# Designing a minibinder against 6-carboxy-5,6,7,8-tetrahydropterin synthase

This site on bacterial 6-carboxy-5,6,7,8-tetrahydropterin synthase poses a mixed chemical problem. Small polar residues and histidines line its strands and loops, close to aromatic rings and charges of both signs. A binder must make up for the water it displaces from each polar group while fitting the contours of the surface.

Target sequence: MIYLTRKIEFSASHLYHNPAFSAEENRRVFGKCNNPHGHGHNYVLEVTVAGTPDPNTGMVLDLKELKEILQREIIERMDHRFLNYEVPELAGQIPTCENIAAVIWKLLDPKITEGTLHRVRLYETPDLFVDCYGDSESGLENAQESVWENEGGAR

Starting minibinder, 68 residues: RLEEAFEEAFAEAEALAEAEGRHVTHLETREVKDEDGNDLYRFVFIRYRRNPDTGEFERHDTVILIPQ

The two are predicted to dock like this:
Amino acid sequence: MIYLTRKIEFSASHLYHNPAFSAEENRRVFGKCNNPHGHGHNYVLEVTVAGTPDPNTGMVLDLKELKEILQREIIERMDHRFLNYEVPELAGQIPTCENIAAVIWKLLDPKITEGTLHRVRLYETPDLFVDCYGDSESGLENAQESVWENEGGAR
Amino acid sequence: RLEEAFEEAFAEAEALAEAEGRHVTHLETREVKDEDGNDLYRFVFIRYRRNPDTGEFERHDTVILIPQ
């Protein structure tokens, strides 16, 4: 079994706001992250695929195909975006590193057909990362929250 | 030093946004070199507005370079 990791970078802006909270609750819970101007991070994304090398090619998967999947599914959606307002797949969710990583998993998993998506690692800063292995319940909890477009969080 | 450069760059981007009736957010900070090899901070901001009638997100990226 071979684990193959490809690394890409993207930059995005975000803020933390729960439309079900009062302004005071948002400030208390999220602190500086509730800043209405938001702030940006240089995210580093590491995508790990597990598999056995094909005896005809020696490859777990075609790395050119993986690069194209990452470009289309992640870079075009998230790079240089204000995540709260410009990424529909995060709608109704607080764009924490955890929730962004979980959305990245959901976007990539059905597209990776050679080998098996093993891990999404997302760095928000050089010293802070999260790992997603797929079986995350955070998506269900976020889906139970009101859609931010309908609850005013996107406004 | 980085913090002071950010505040200078943010103030510049904010002034541009205000003249257009837009808001501003920070997007990216990198350390780069100019053509002569001098060290610079490169900041990218989004100057944005949401169209109240359509809900469309209008944006312009703003690049600001500050000498280190």

All structures and outcomes here come from a structural model, so they are plausible predictions that no experiment has checked. Each mutant is built from, and compared with, the best binder so far, called the working design.

1. His26→Tyr/Arg30→Asn alters the binder's first strand, where His26 hydrogen-bonds to target Ser13 and Gly40, and Arg30 forms a salt bridge with target Glu9. Predicted binding is far weaker. No reliable bound arrangement emerges, and either the larger ring or the missing charge could be responsible.

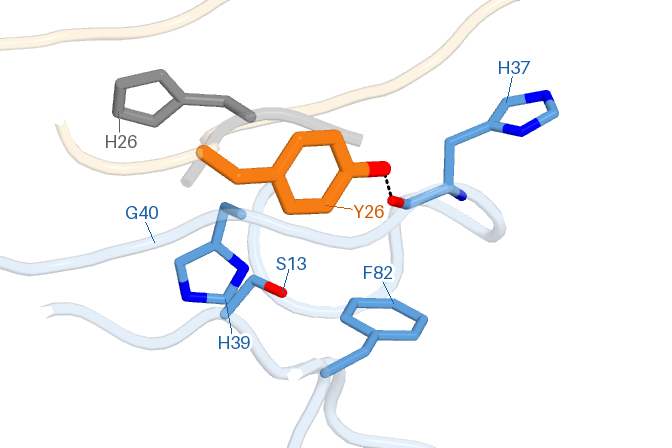
His26→Tyr, with the old side chain gray, the new one orange, and target residues including Ser13, His39 and Gly40 blue. Here and below, any dashes link polar atoms that lie close in one sampled model; the text follows the consensus of the predictions, so the two can differ.

2. Val24→Ala trims a first-strand residue that only grazes target His37. The result is a large predicted loss. The binder cannot be placed with confidence, which so faint a contact does not explain.

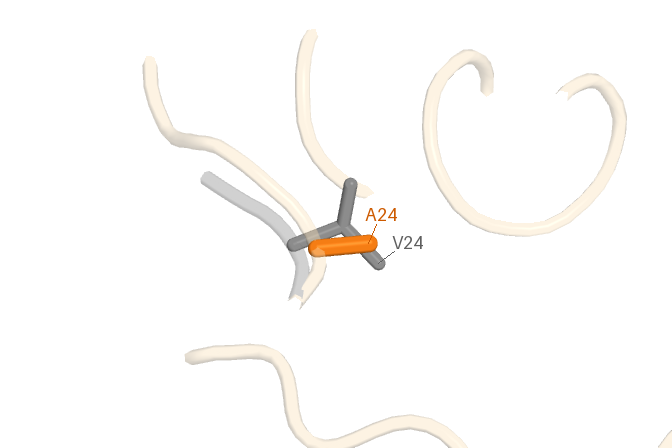
Val24→Ala laid onto the earlier pose, with no target residue near enough to draw.

3. Val24→Ala/Glu28→Ser pairs that trim with shortening first-strand Glu28, which hydrogen-bonds to target Ser11 and His80. The modelled interaction gets stronger, and this becomes the working design. Ala24 still grazes target His37, while Ser28 lightly meets target Ser11 and Asn42. Comparison with mutant 2 credits the serine, perhaps because a small side chain fits here more easily.

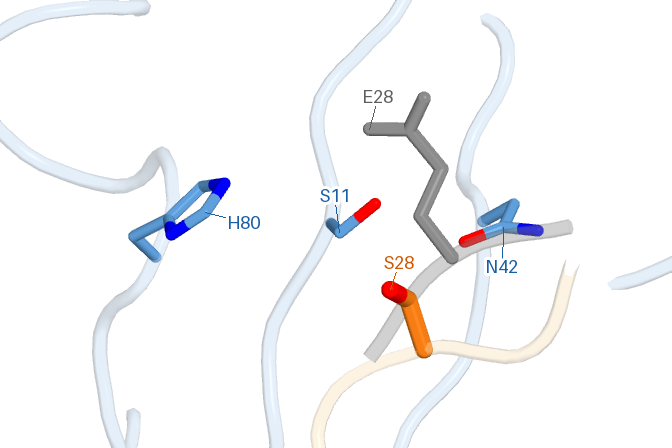
Glu28→Ser beside target Ser11, Asn42 and His80.

4. Phe6→Tyr adds a hydroxyl to a helix residue with no lasting target contact. A predicted gain follows, and the replacement is kept. Tyr6 makes no lasting contact either, but binder Phe10 now rests against target His37, and binder Ser28 hydrogen-bonds to target Asn42. The effect is probably indirect, through how the binder sits.

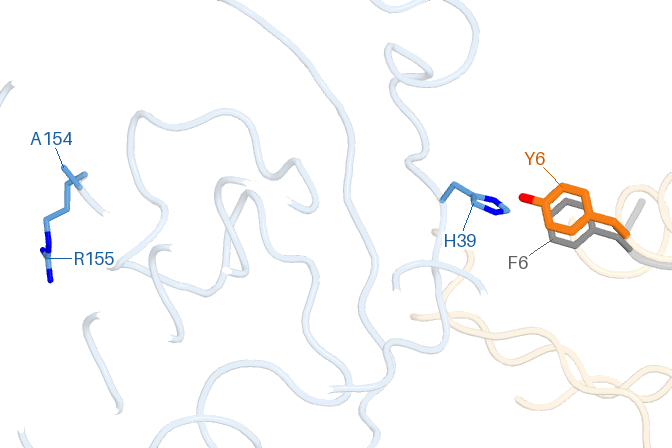
Phe6→Tyr with target His39, Ala154 and Arg155.

5. Leu27→Asn changes a first-strand residue that nestles against target Ser11, Ala12 and His80 and pairs its backbone with target His41. Predicted binding is weaker. Asn27 hydrogen-bonds to target Ser13 and His80 but gives up Ala12 and His41, and binder Ser28 loses its hydrogen bond. The new polar bonds apparently cannot repay the lost nonpolar fit.

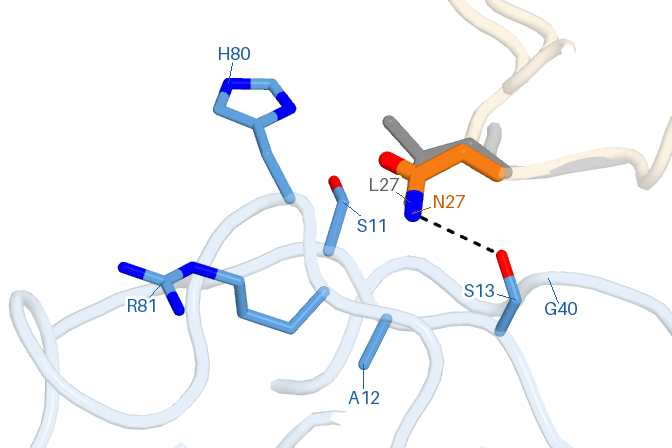
Leu27→Asn among target Ser11, Ala12, Ser13 and His80.

6. Ala24→Pro/Arg59→Asp replaces the alanine near target His37 and a third-strand arginine that forms a salt bridge with target Glu86, close to target Arg81. The modelled interaction gets much weaker. Pro24 still grazes His37, while Asp59 only brushes target His80. The lost bridge is a likely cause, though proline may also strain the strand.

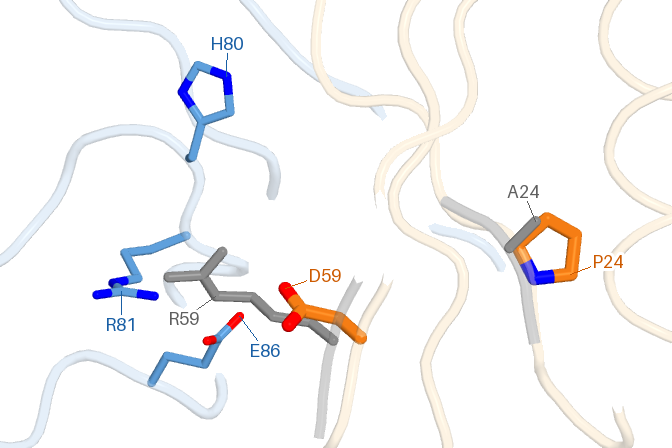
Ala24→Pro/Arg59→Asp with target His80, Arg81 and Glu86.

7. Ile46→Leu reshapes a second-strand residue in light contact with target Ser13, His80, Arg81 and Phe82. Predicted binding is essentially unchanged, so the working design stays. Leu46 brushes target His80, Phe82 and Glu86. Binder Thr25 gains a hydrogen bond to target Ser13, while binder His26 and Leu27 lose contacts with target His39 and Ser11, respectively. These shifts may cancel.

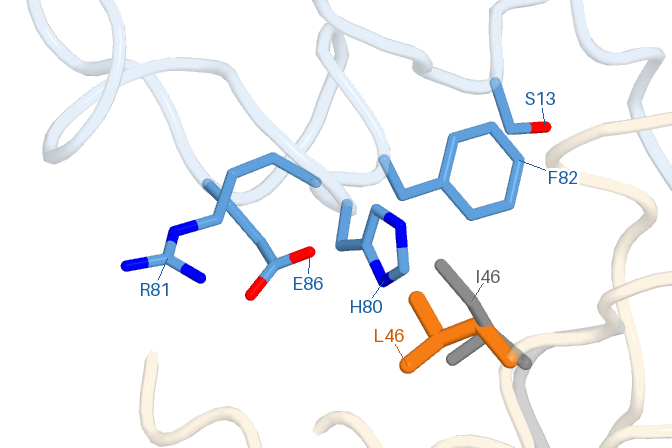
Ile46→Leu near target Ser13, His80, Phe82 and Glu86.

8. Leu27→Trp/Arg50→Trp replaces the leucine lying against target Ser11, Ala12 and His80, and a second-strand arginine resting on target Tyr85. The predicted loss is large. No dependable complex results; crowding by a bulky indole is plausible, but neither replacement can be singled out.

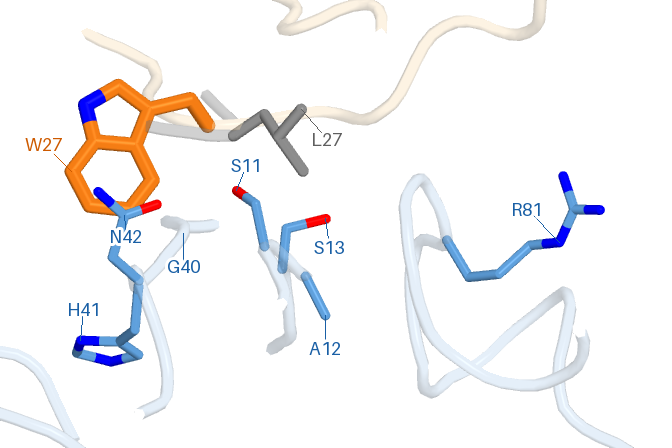
Leu27→Trp with target Ser11, Ala12, Ser13 and His41.

9. Ser28→Lys puts a long, positive side chain where serine hydrogen-bonds to target Asn42. Predicted binding becomes far weaker. The binder's placement is uncertain, but since serine also outperforms glutamate, this position may disfavor long side chains of either charge.

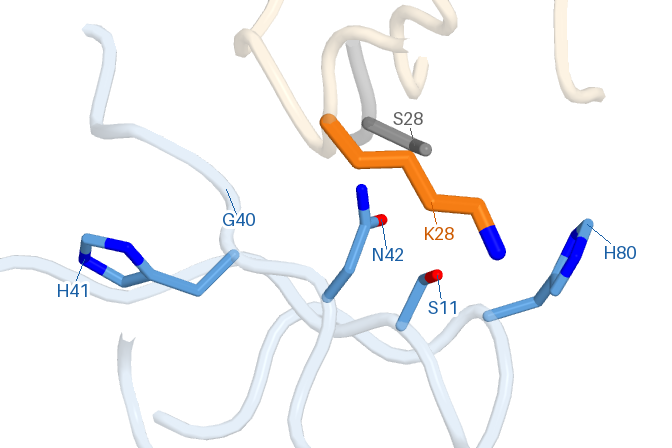
Ser28→Lys laid onto the earlier pose, near target Ser11, Asn42 and His80.

10. Leu27→Ala shortens the side chain that meets target Ser11, Ala12 and His80. The modelled interaction weakens sharply. No convincing bound position remains. Together with the asparagine mutant, this suggests that leucine's nonpolar volume anchors the strand.

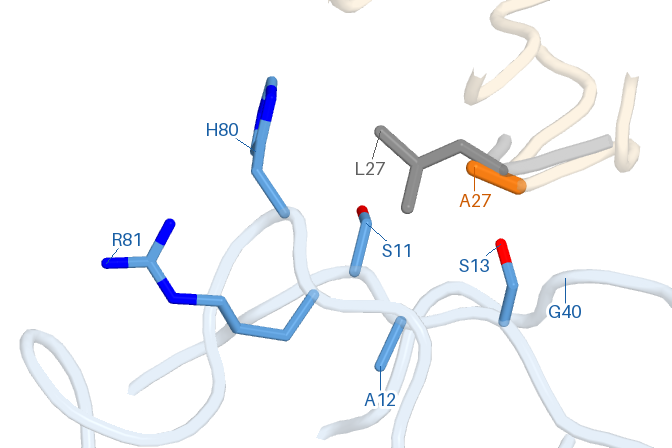
Leu27→Ala laid onto the earlier pose, near target Ser11, Ala12 and His80.

11. Ile46→Leu/Arg59→Lys changes the isoleucine that skims target Ser13 and the His80 loop, along with the arginine paired with target Glu86. Predicted binding is stronger, and both replacements enter the working design. Leu46 touches only lightly. Lys59 keeps the salt bridge, presses against Glu86 and hydrogen-bonds to the target His80 backbone. As Leu46 alone is neutral, the gain probably reflects the shorter lysine's fit, at least alongside Leu46.

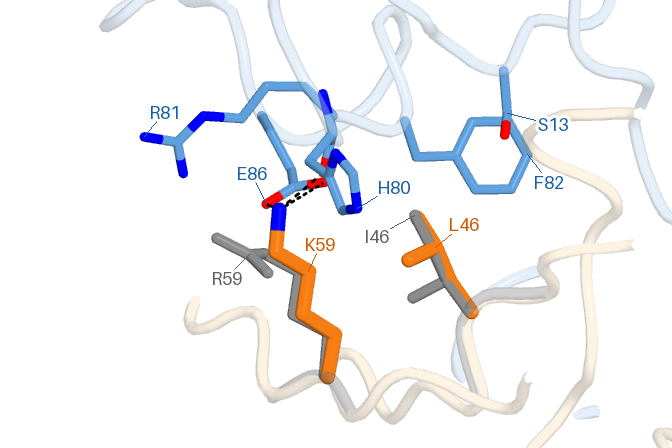
Ile46→Leu/Arg59→Lys, with the old binder laid onto the new pose, near target His80, Arg81 and Glu86.

12. His26→Leu/Leu27→Val alters two neighbors: His26 lies against target His39 and Gly40 and bonds through its ring to the Gly40 backbone, while Leu27 meets target Ser11, Ala12 and His80. A large predicted loss results. Leu26 retains only the backbone hydrogen bonds, Val27 trades target Ser11 for Ser13, and binder Ser28 loses its bond. Removing the polar ring may matter, though valine could share the blame.

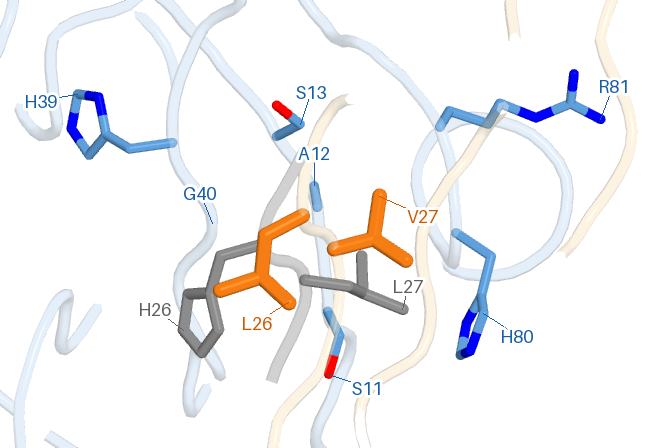
His26→Leu/Leu27→Val with target Ala12, Ser13, His39, Gly40 and His80.

13. Leu46→Gly removes a side chain that brushes target Ser13, His80, Arg81 and Phe82. The modelled interaction gets weaker. Gly46 has no persistent contact, and although binder His23 and Thr25 gain contacts, binder Leu27 and Ser28 lose some of theirs. Leucine or isoleucine here may brace the sheet in a way that flexible glycine cannot.

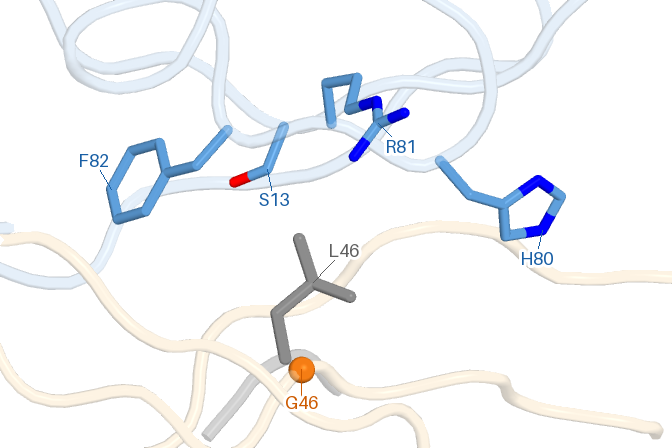
Leu46→Gly near target Ser13, His80, Arg81 and Phe82.

14. Lys59→Tyr substitutes a neutral ring for the amine that engages target Glu86 and the His80 backbone. This brings a predicted loss. Tyr59 merely skims target His80, Arg81 and Glu86, so the missing salt bridge and hydrogen bond are the likely cost.

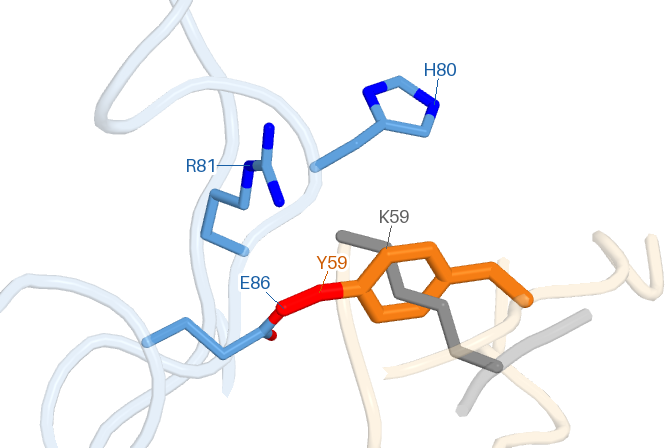
Lys59→Tyr beside target His80, Arg81 and Glu86.

15. Lys59→Glu reverses a charge that is attracted to target Glu86 but repelled by target Arg81. Predicted binding is weaker. Glu59 forms a salt bridge with Arg81, which binder Leu46 now also rests against, but it sits near negative Glu86. Pairing with Glu86 while bonding to the target backbone seems the more valuable arrangement.

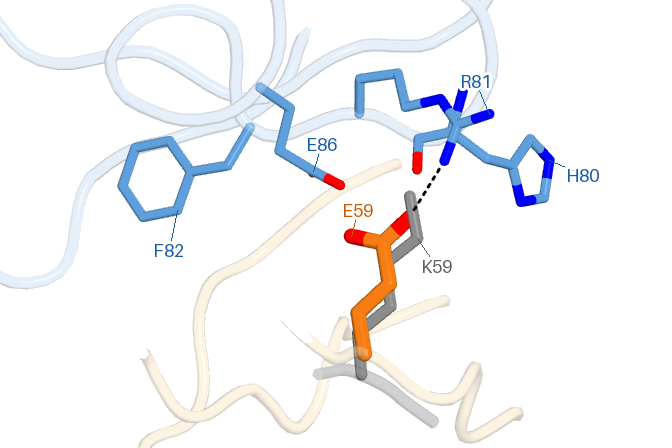
Lys59→Glu with target His80, Arg81, Phe82 and Glu86.

16. His26→Asp/Phe57→Gln replaces the ring against target His39 and Gly40, and a third-strand ring against target Phe82, Tyr85 and Glu86. The modelled interaction gets far weaker. No trustworthy pose is available to inspect, and losing either ring's packing could account for the result.

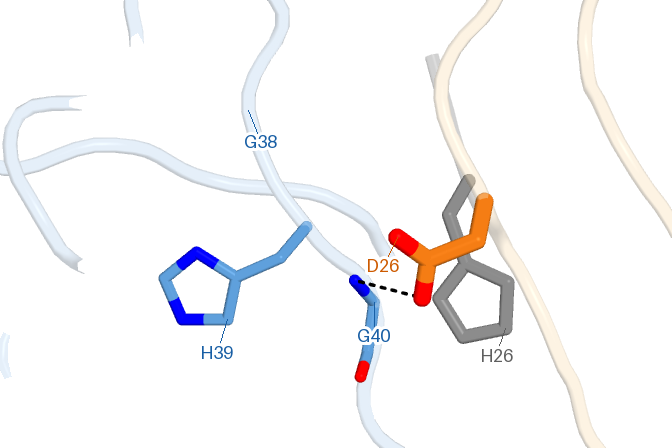
His26→Asp near target Gly38, His39 and Gly40.

17. Ala24→His enlarges the residue that grazes target His37. The outcome is a predicted loss. His24 makes no closer contact, but binder Thr25 and Leu27 gain contacts with target Ser13, and Leu27 leaves target Ser11. Binder Lys59 loses its salt bridge, and binder Asp61 its hydrogen bond to target His80. The ring may shift the whole sheet.

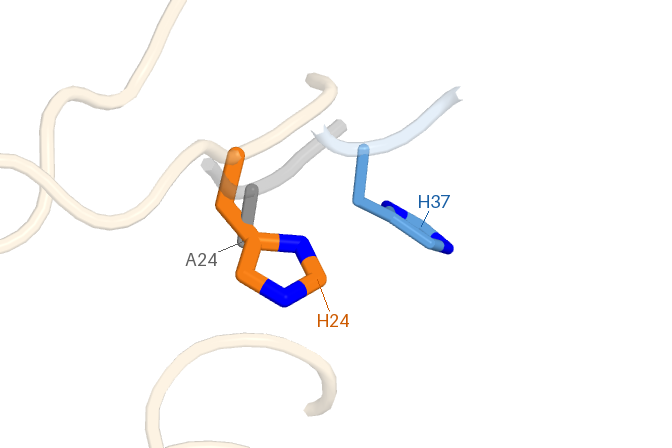
Ala24→His beside target His37.

18. His26→Leu/Phe57→Ile puts aliphatic side chains in place of the histidine on target His39 and Gly40 and the phenylalanine on target Phe82, Tyr85 and Glu86. Predicted binding is much weaker. Leu26 keeps only its backbone bonds and Ile57 no longer reaches Phe82. Binder Ser28 loses its bond, while binder His23 gains contact with target His37. Both rings may contribute, but their effects are not separated.

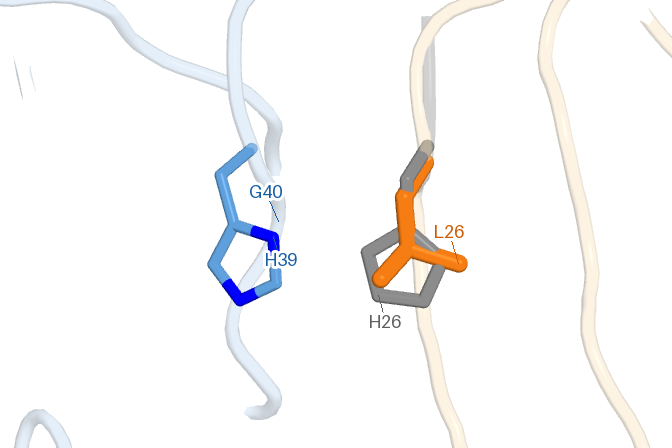
His26→Leu beside target His39 and Gly40.

The best design overall is mutant 11, which carries Phe6→Tyr/Val24→Ala/Glu28→Ser/Ile46→Leu/Arg59→Lys. Its predicted binding is far stronger than that of the starting design, and its interface is modelled with confidence.

Final sequence: RLEEAYEEAFAEAEALAEAEGRHATHLSTREVKDEDGNDLYRFVFLRYRRNPDTGEFEKHDTVILIPQ

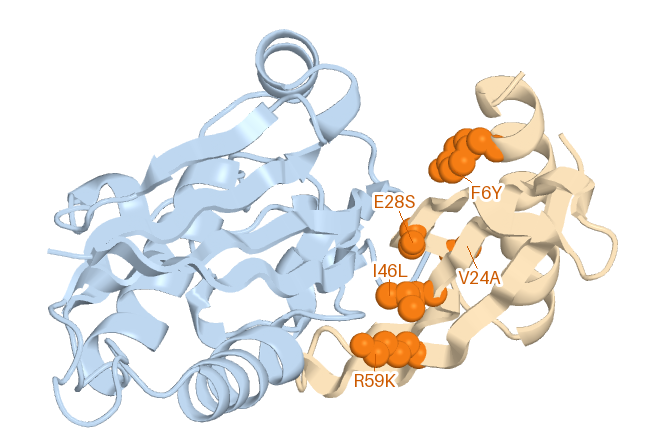
The whole final complex, with the target pale blue, the binder pale orange, and side chains that differ from the start as orange spheres.

The predictions favor a binder whose first strand makes backbone hydrogen bonds to target Ser13, Gly40 and Asn42. Along that strand they favor leucine at position 27, against target Ser11, Ala12 and His80, and a small polar serine at 28, bonding to target Asn42. On the third strand they favor lysine at 59, reaching target Glu86 and the His80 backbone. Tyrosine at binder position 6 and leucine or isoleucine at 46 appear to help indirectly.

Binder His26, on target His39 and Gly40, and binder Phe57, on target Phe82 and Tyr85, also look worth keeping, although that evidence comes only from paired replacements. The predictions disfavor alanine or asparagine at binder position 27, long charged side chains at 28, tyrosine or an acid at 59, glycine at 46 and histidine at 24. At this site, a new hydrogen bond or salt bridge has to be weighed against the contacts it displaces.